The target was a DUF3800 domain-containing protein from Actinomycetes.

Target sequence: MGWCAYVDESEPDPRFAAGTYLLAAAVIETDELHAARAAVAALRLKGQKKLHWRDEGAPRRRRIASSIAALPMMHTIVVKVDKDASSERRRRLCMARLLPELHTAGVTDVYLESREKKQNTGDMELLNGLRRQKALTSDLRIYHVPGPNDALLWVPDVVAGAMGSQLAGEPAYLDMFATTLVVYDA

Starting minibinder sequence: MAIRYIREDESFEELLEQFAIRIEFFRSRKDGNIERYIRFQYRLFKRALGGRSIEEVYRLAERRLEERR

Modelled complex:
């Protein structure tokens, strides 16, 4: 019985979090995937293609965060603060920290929201580098999935968004994840 | 002692305190998901816990809870 991770990034409001890049991973056992996916998909309003934290108002954020916090998922956020580094460099540093930690915890399959082809290729090149360095084995694989295609990809968007809200002075959303969240610095 | 998310830079004593709170929380709720979270987080922090087995971590956490009563 295996563990899967769903990963998304966020760059929170620079007024409160200048230079901050967040990479959130939501981890779940494979036998829980179907029920969790259905529960998250049910949070979507008519007309939405996916949930996106930035597009939601406070009442919806509260409902979404509380519902997701009740799911049998574990959360990790990797934080990189560097005002002089590009978003892609900060992502690479966060990924290089995140993937070995997920591997150590027993994750074998990591799903990321698909971006541009060059960006997706960059993620694959990073993984191959980590394998060459023996930071992890070929047991851990990454997959790029369009965001609307899997509701579980919306979970790390919410958790990263909750962290962004905390950095902006609103901690109530992230506090709902206190039992299940671990934070690393990259 | 409030439950909070765990940060990478937790001292051994802080980490053990957070584990103890989670163990007590699990017992009061009898929620298998919380035990699952403890096992997952243990894997992530095994080095910071001195390489101790999860069973030893439970024993240390339980002793800590008993000392507070």
């Amino acid at each position: 019985m295996g563990w899967c991770a769903y990963v998304d990034e966020s760059e929170p409001d620079p007024r409160f979090a200048a230079g901050t890049y967040l990479l959130a991973a939501a981890v779940i056992e494979t036998d829980e995937l179907h029920a969790a996916r259905a529960a998250v998909a049910a949070l979507r309003l008519k007309g939405q293609k996916k949930l996106h934290w930035r597009d939601e108002g406070a009442p919806r954020r509260r409902r979404i965060a509380s519902s997701i916090a009740a799911l049998p998922m574990m959360h990790t956020i990797v934080v990189k603060v560097d005002k002089d580094a590009s978003s892609e460099r900060r992502r690479r540093l966060c990924m290089a920290r995140l993937l070995p930690e997920l591997h150590t915890a027993g994750v074998t399959d990591v799903y990321l929201e698909s971006r541009e082809k060059k960006q997706n290729t960059g993620d694959m090149e990073l993984l191959n580098g980590l394998r060459r360095q023996k930071a992890l084995t070929s047991d851990l694989r990454i997959y790029h999935v369009p965001g609307p295609n899997d509701a579980l990809l919306w979970v790390p968007d919410v958790v990263a968004g909750a962290m962004g809200s905390q950095l902006a002075g609103e901690p109530a959303y992230l506090d709902m994840f206190a039992t299940t969240l671990v934070v690393y610095d990259a | 002692m409030a439950i909070r998310y765990i940060r990478e830079d937790e001292s051994f004593e802080e980490l053990l305190e957070q584990f103890a709170i989670r163990i007590e929380f699990f017992r009061s709720r009898k929620d298998g998901n919380i035990e699952r979270y403890i096992r997952f987080q243990y894997r992530l922090f095994k080095r910071a816990l001195g390489g101790r087995s999860i069973e030893e971590v439970y024993r240390l956490a339980e002793r800590r809870l008993e000392e507070r009563r």

All structures and binding outcomes here were computed, and none were measured.

## Mutant 1: position 5

The replacement of Y to L at position 5 was expected to give a weaker binder than the starting design, which remained the reference. In the binder's N-terminal loop, Y5 had hydrogen-bonded to target Q166 and rested against L174, L181 and V183. Leucine lacks both the ring and the hydroxyl, but the mutant could not be placed reliably on the target, so the explanation stayed uncertain.

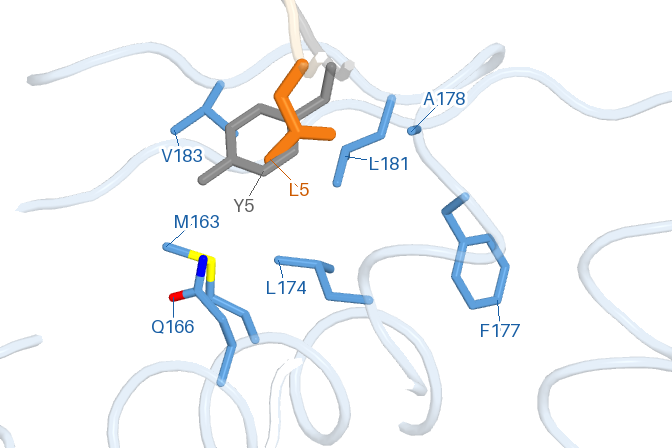
Y to L at position 5 near target Q166, L174, L181 and V183, with the old side chain gray, the new one orange and target residues blue. Throughout, dashed lines are the polar contacts of just the one model drawn; the discussion ignores those that don't recur across predictions.

## Mutant 2: position 6

With I to L at position 6, the design was expected to be a stronger binder and became the reference. Both residues made backbone hydrogen bonds with L181 and V183 of a target strand. Leucine also reached target V182, suggesting that branching farther from the backbone fitted this spot better.

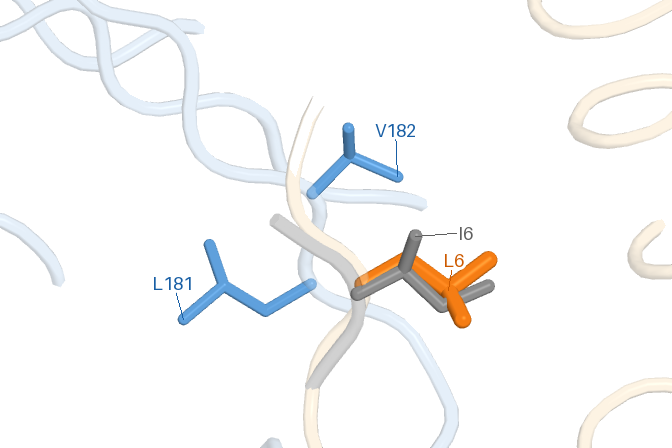
I to L at position 6, beside target L181 and V182.

## Mutant 3: position 33

N to R at position 33 made for a weaker predicted binder and was dropped. The binder's loop residue N33 had lain against target P72, which arginine only grazed, and binder Y5 lost a backbone hydrogen bond to target A178. The new charge found no partner, which may have left these losses uncompensated.

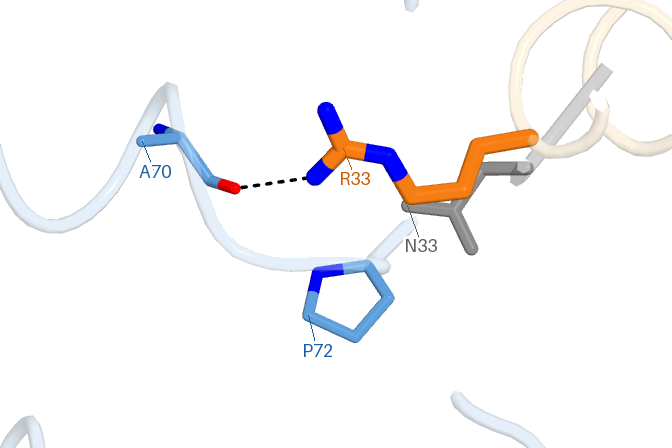
N to R at position 33, near target A70 and P72.

## Mutant 4: position 38

The mutant with I to M at position 38 was expected to be a stronger binder, and it took over as the reference. Neither side chain, in the binder's second helix, touched the target consistently. Elsewhere, binder R36 settled against target E32 while Y5 lost its backbone bond to target A178. These contacts did not clearly explain the gain.

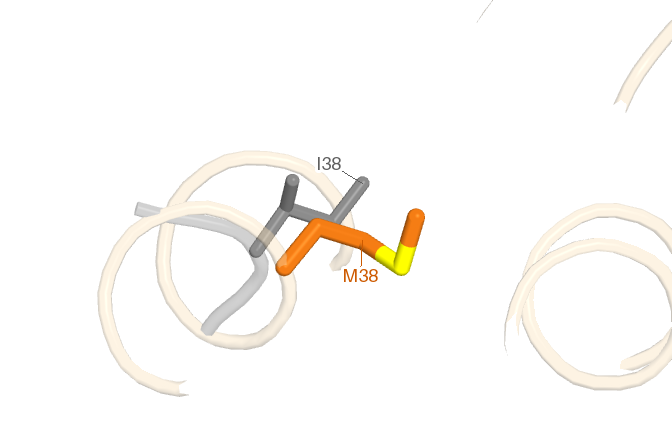
I to M at position 38, with no target residue close enough to be drawn.

## Mutant 5: positions 37 and 45

Together, Y to L at position 37 and F to I at position 45 were expected to yield a weaker binder, so neither was kept. In the second helix, L37 still met target P72 and M74 but lost tyrosine's contact with T180 and its hydrogen bond to the L71 backbone. Binder I45 touched target V182, as F45 had. The visible loss was greater at position 37, but neither replacement was tested alone.

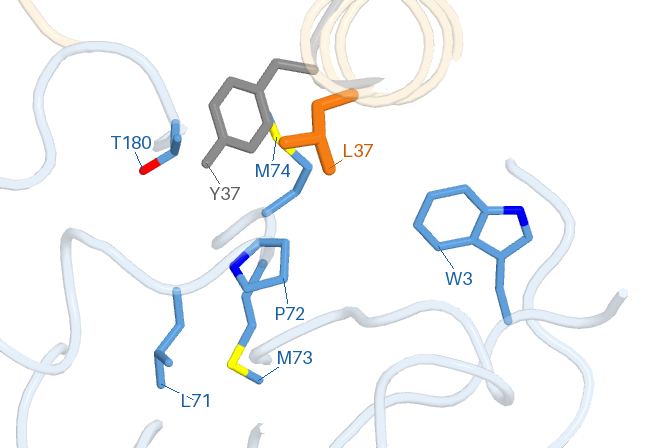
Y to L at position 37, near target L71, P72, M74 and T180.

## Mutant 6: position 26

A stronger binder was predicted for F to W at position 26, and this mutant became the reference. From the first helix, tryptophan preserved the contact with target T179 and added a hydrogen bond to it. An indole ring offers an NH donor that phenylalanine lacks, which plausibly helped, even though binder Y37 lost its bond to target L71.

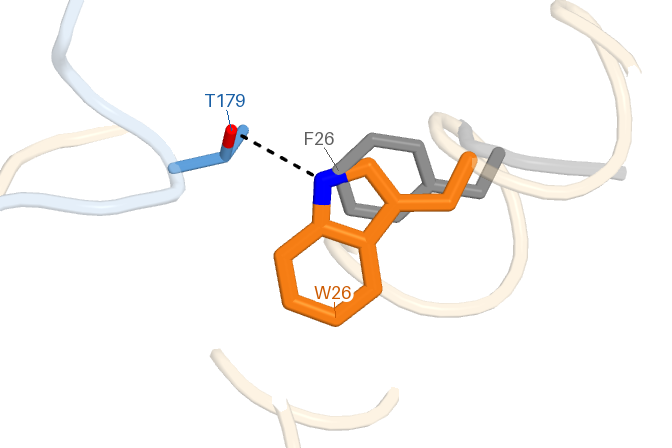
F to W at position 26, beside target T179.

## Mutant 7: position 8

E to S at position 8 was expected to give about as strong a binder as the reference, which stayed in place. Serine kept this loop position's backbone bond to target V183 and its contact with Y184. It gave up a salt bridge to target R97 and a hydrogen bond to the D185 backbone, but also removed a negative charge from beside the acidic D185. Those effects may have roughly cancelled.

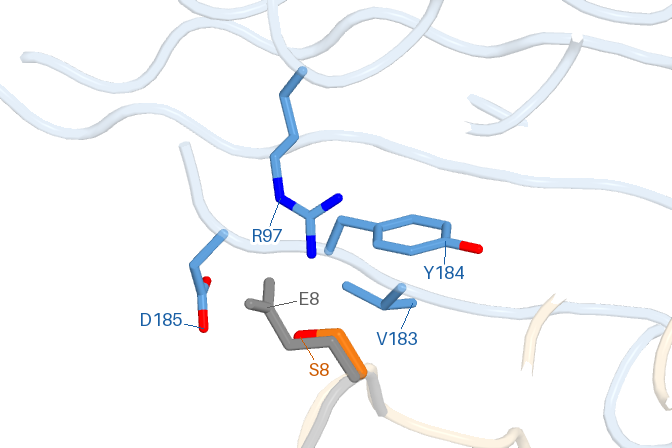
E to S at position 8, near target R97, V183, Y184 and D185.

## Mutant 8: position 43

The design carrying R to L at position 43 was expected to be a weaker binder and was set aside. From the second helix, R43 had both touched target A105 and hydrogen-bonded to its backbone. Leucine retained only the nonpolar contact, so the missing side-chain donor was a likely cause.

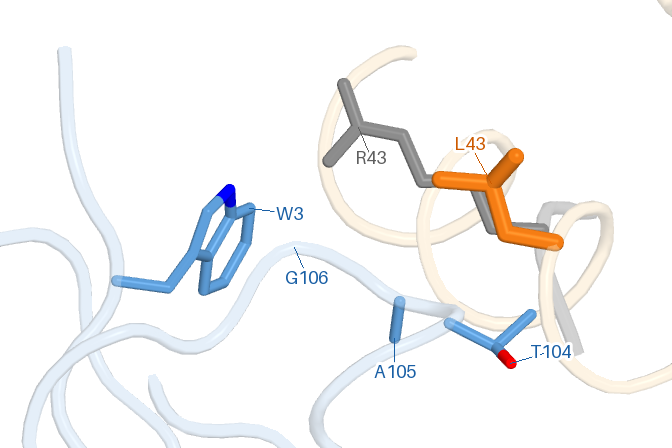
R to L at position 43, near target T104, A105 and G106.

## Mutant 9: position 44

L to S at position 44 also gave a weaker predicted binder, leaving the reference unchanged. Binder L44 had nestled among target E101, A105 and V182, between a helix and a strand. Serine merely brushed A105 and Y184, and was probably too small and polar to fill that space.

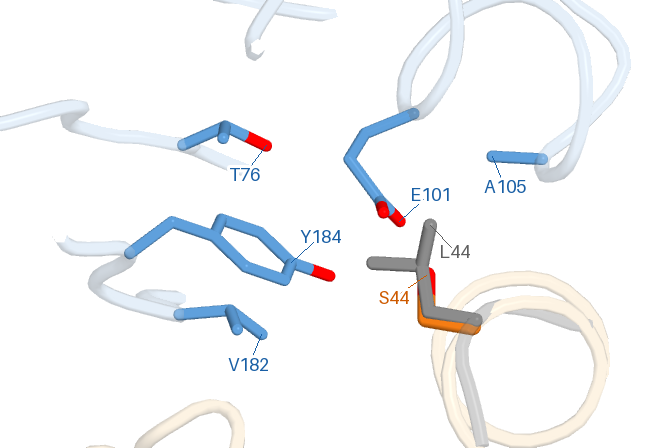
L to S at position 44, among target E101, A105, V182 and Y184.

## Mutant 10: position 41

After Q to T at position 41, the mutant was expected to be a weaker binder and was discarded. Glutamine had reached from the second helix to hydrogen-bond with the backbone of target T179. The shorter threonine made no lasting target contact, and binder W26 also lost its bond to T179. Removing an interaction while supplying nothing in return seemed to be the cost.

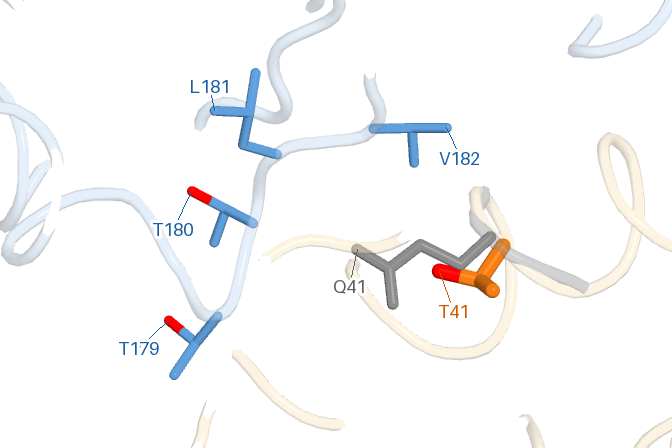
Q to T at position 41, near target T179, T180, L181 and V182.

## Mutant 11: positions 36 and 43

Combining R to H at position 36 with R to Y at position 43 was expected to produce a much weaker binder, and the reference stood. In the second helix, H36 touched target W3 and E29 but lacked arginine's salt bridges to E29 and E32. Binder R39 lost its bridge to E29 too. Binder Y43, like leucine before it, touched target A105 without bonding to its backbone. Poorer charge pairing probably contributed, although the two replacements could not be weighed separately.

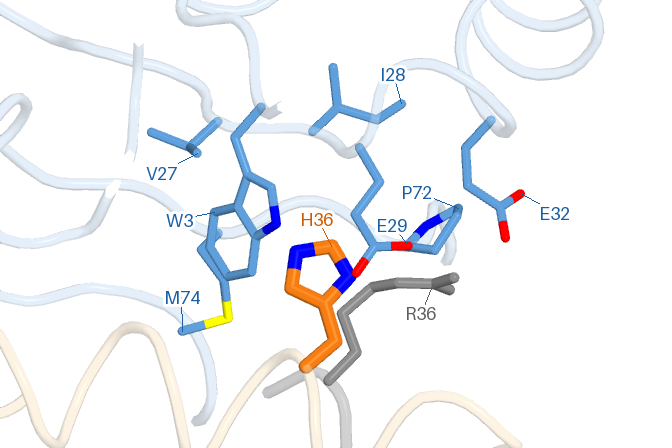
R to H at position 36, near target W3, E29 and E32.

## Mutant 12: position 8

For E to L at position 8, the prediction was a much weaker binder, so E8 stayed. Leucine kept the same contacts as serine had, with target V183 and Y184, and lost the same ones, with R97 and D185. The missing salt bridge alone therefore could not explain the drop. A bulky hydrophobic group may have been poorly suited to these charged surroundings.

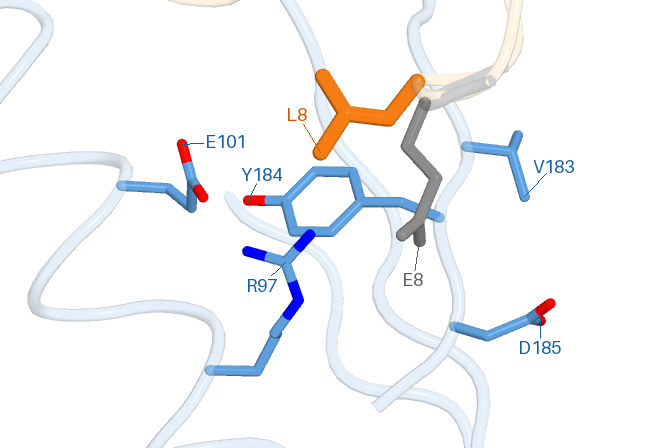
E to L at position 8, near target R97, E101, Y184 and D185.

## Mutant 13: position 6

L to W at position 6 was expected to make a much weaker binder and was not carried forward. Tryptophan kept the backbone bonds to target L181 and V183 and touched V182. Elsewhere, however, binder W26 lost its hydrogen bond to target T179, R39 its salt bridge to target E29, and F40 its contact with target T76. The large ring may have shifted how the helices sat.

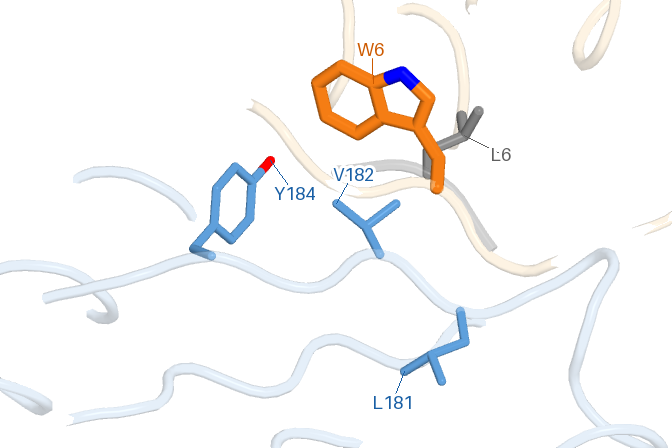
L to W at position 6, beside target L181, V182 and Y184.

## Mutant 14: positions 33 and 41

The mutant pairing N to R at position 33 with Q to L at position 41 was expected to be a stronger binder, and became the reference. Binder R33 now lay against target P72 and E32 and formed a salt bridge with E32. Binder L41 traded glutamine's hydrogen bond to target T179 for a nonpolar contact with M74, while W26 lost its own bond to T179.

Unlike threonine, leucine at position 41 found a new partner. Arginine at position 33 had been unfavorable alone in an earlier reference, so its effect may have depended on context. Leucine was never tested alone, and the credit belonged to the pair.

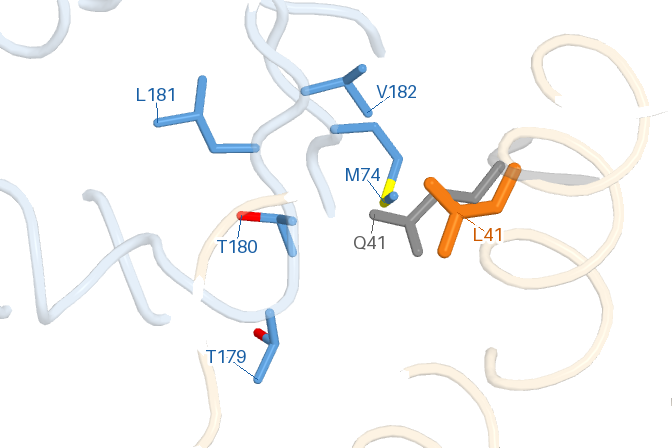
Q to L at position 41, near target M74, T179 and V182.

## Mutant 15: position 40

With F to M at position 40, a much weaker binder was expected, and F40 was retained. From the second helix, its ring had spanned target V27, M74 and A105. Methionine kept V27 and M74 and reached W3, but lost A105, as did binder L44. A flexible chain apparently could not cover this hydrophobic patch as a broad, rigid ring did.

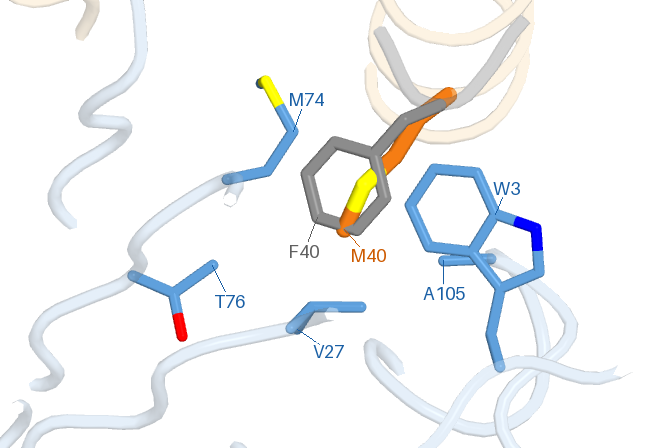
F to M at position 40, among target W3, V27, M74 and A105.

## What the predictions favored

The best design was mutant 14, expected to be a much stronger binder than the starting design. It carried L6, W26, R33, M38 and L41.

Final sequence: MAIRYLREDESFEELLEQFAIRIEFWRSRKDGRIERYMRFLYRLFKRALGGRSIEEVYRLAERRLEERR

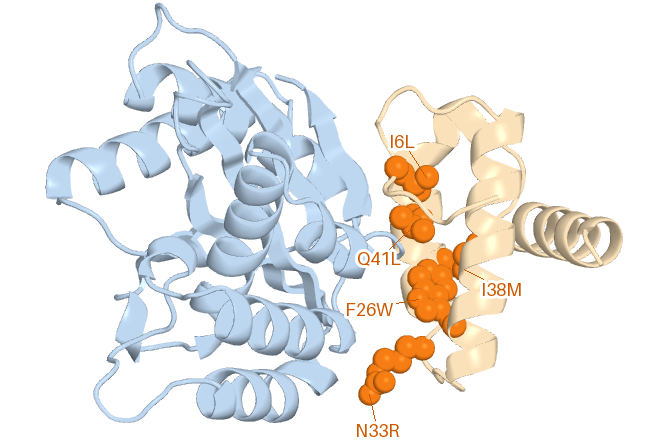
The final complex, with the target pale blue, the binder pale orange and side chains that differ from the start shown as orange spheres.

Along the target strand from L181 to D185, the predictions favored backbone pairing through binder positions 6 and 8, with Y5 alongside. Position 6 preferred leucine to isoleucine or bulky tryptophan. Position 8 accepted glutamate or serine, but not leucine.

Over the hydrophobic surface of target V27, M74, A105 and V182, they favored aromatic F40 and aliphatic L44, and disfavored methionine and serine in their respective places. Binder Y37 and F45 were best left together. Tryptophan was preferred at position 26, beside target T179, although its hydrogen bond did not persist. Methionine was preferred at position 38, with no steady target contact.

Around that core, the predictions favored keeping arginines: binder R36 facing target E29, D31 and E32, and binder R43 bonding to the target A105 backbone. Binder R33 was favored only in the design that also had L41. The main things to avoid were shrinking core side chains, crowding the paired strand, and removing polar contacts without a compensating gain.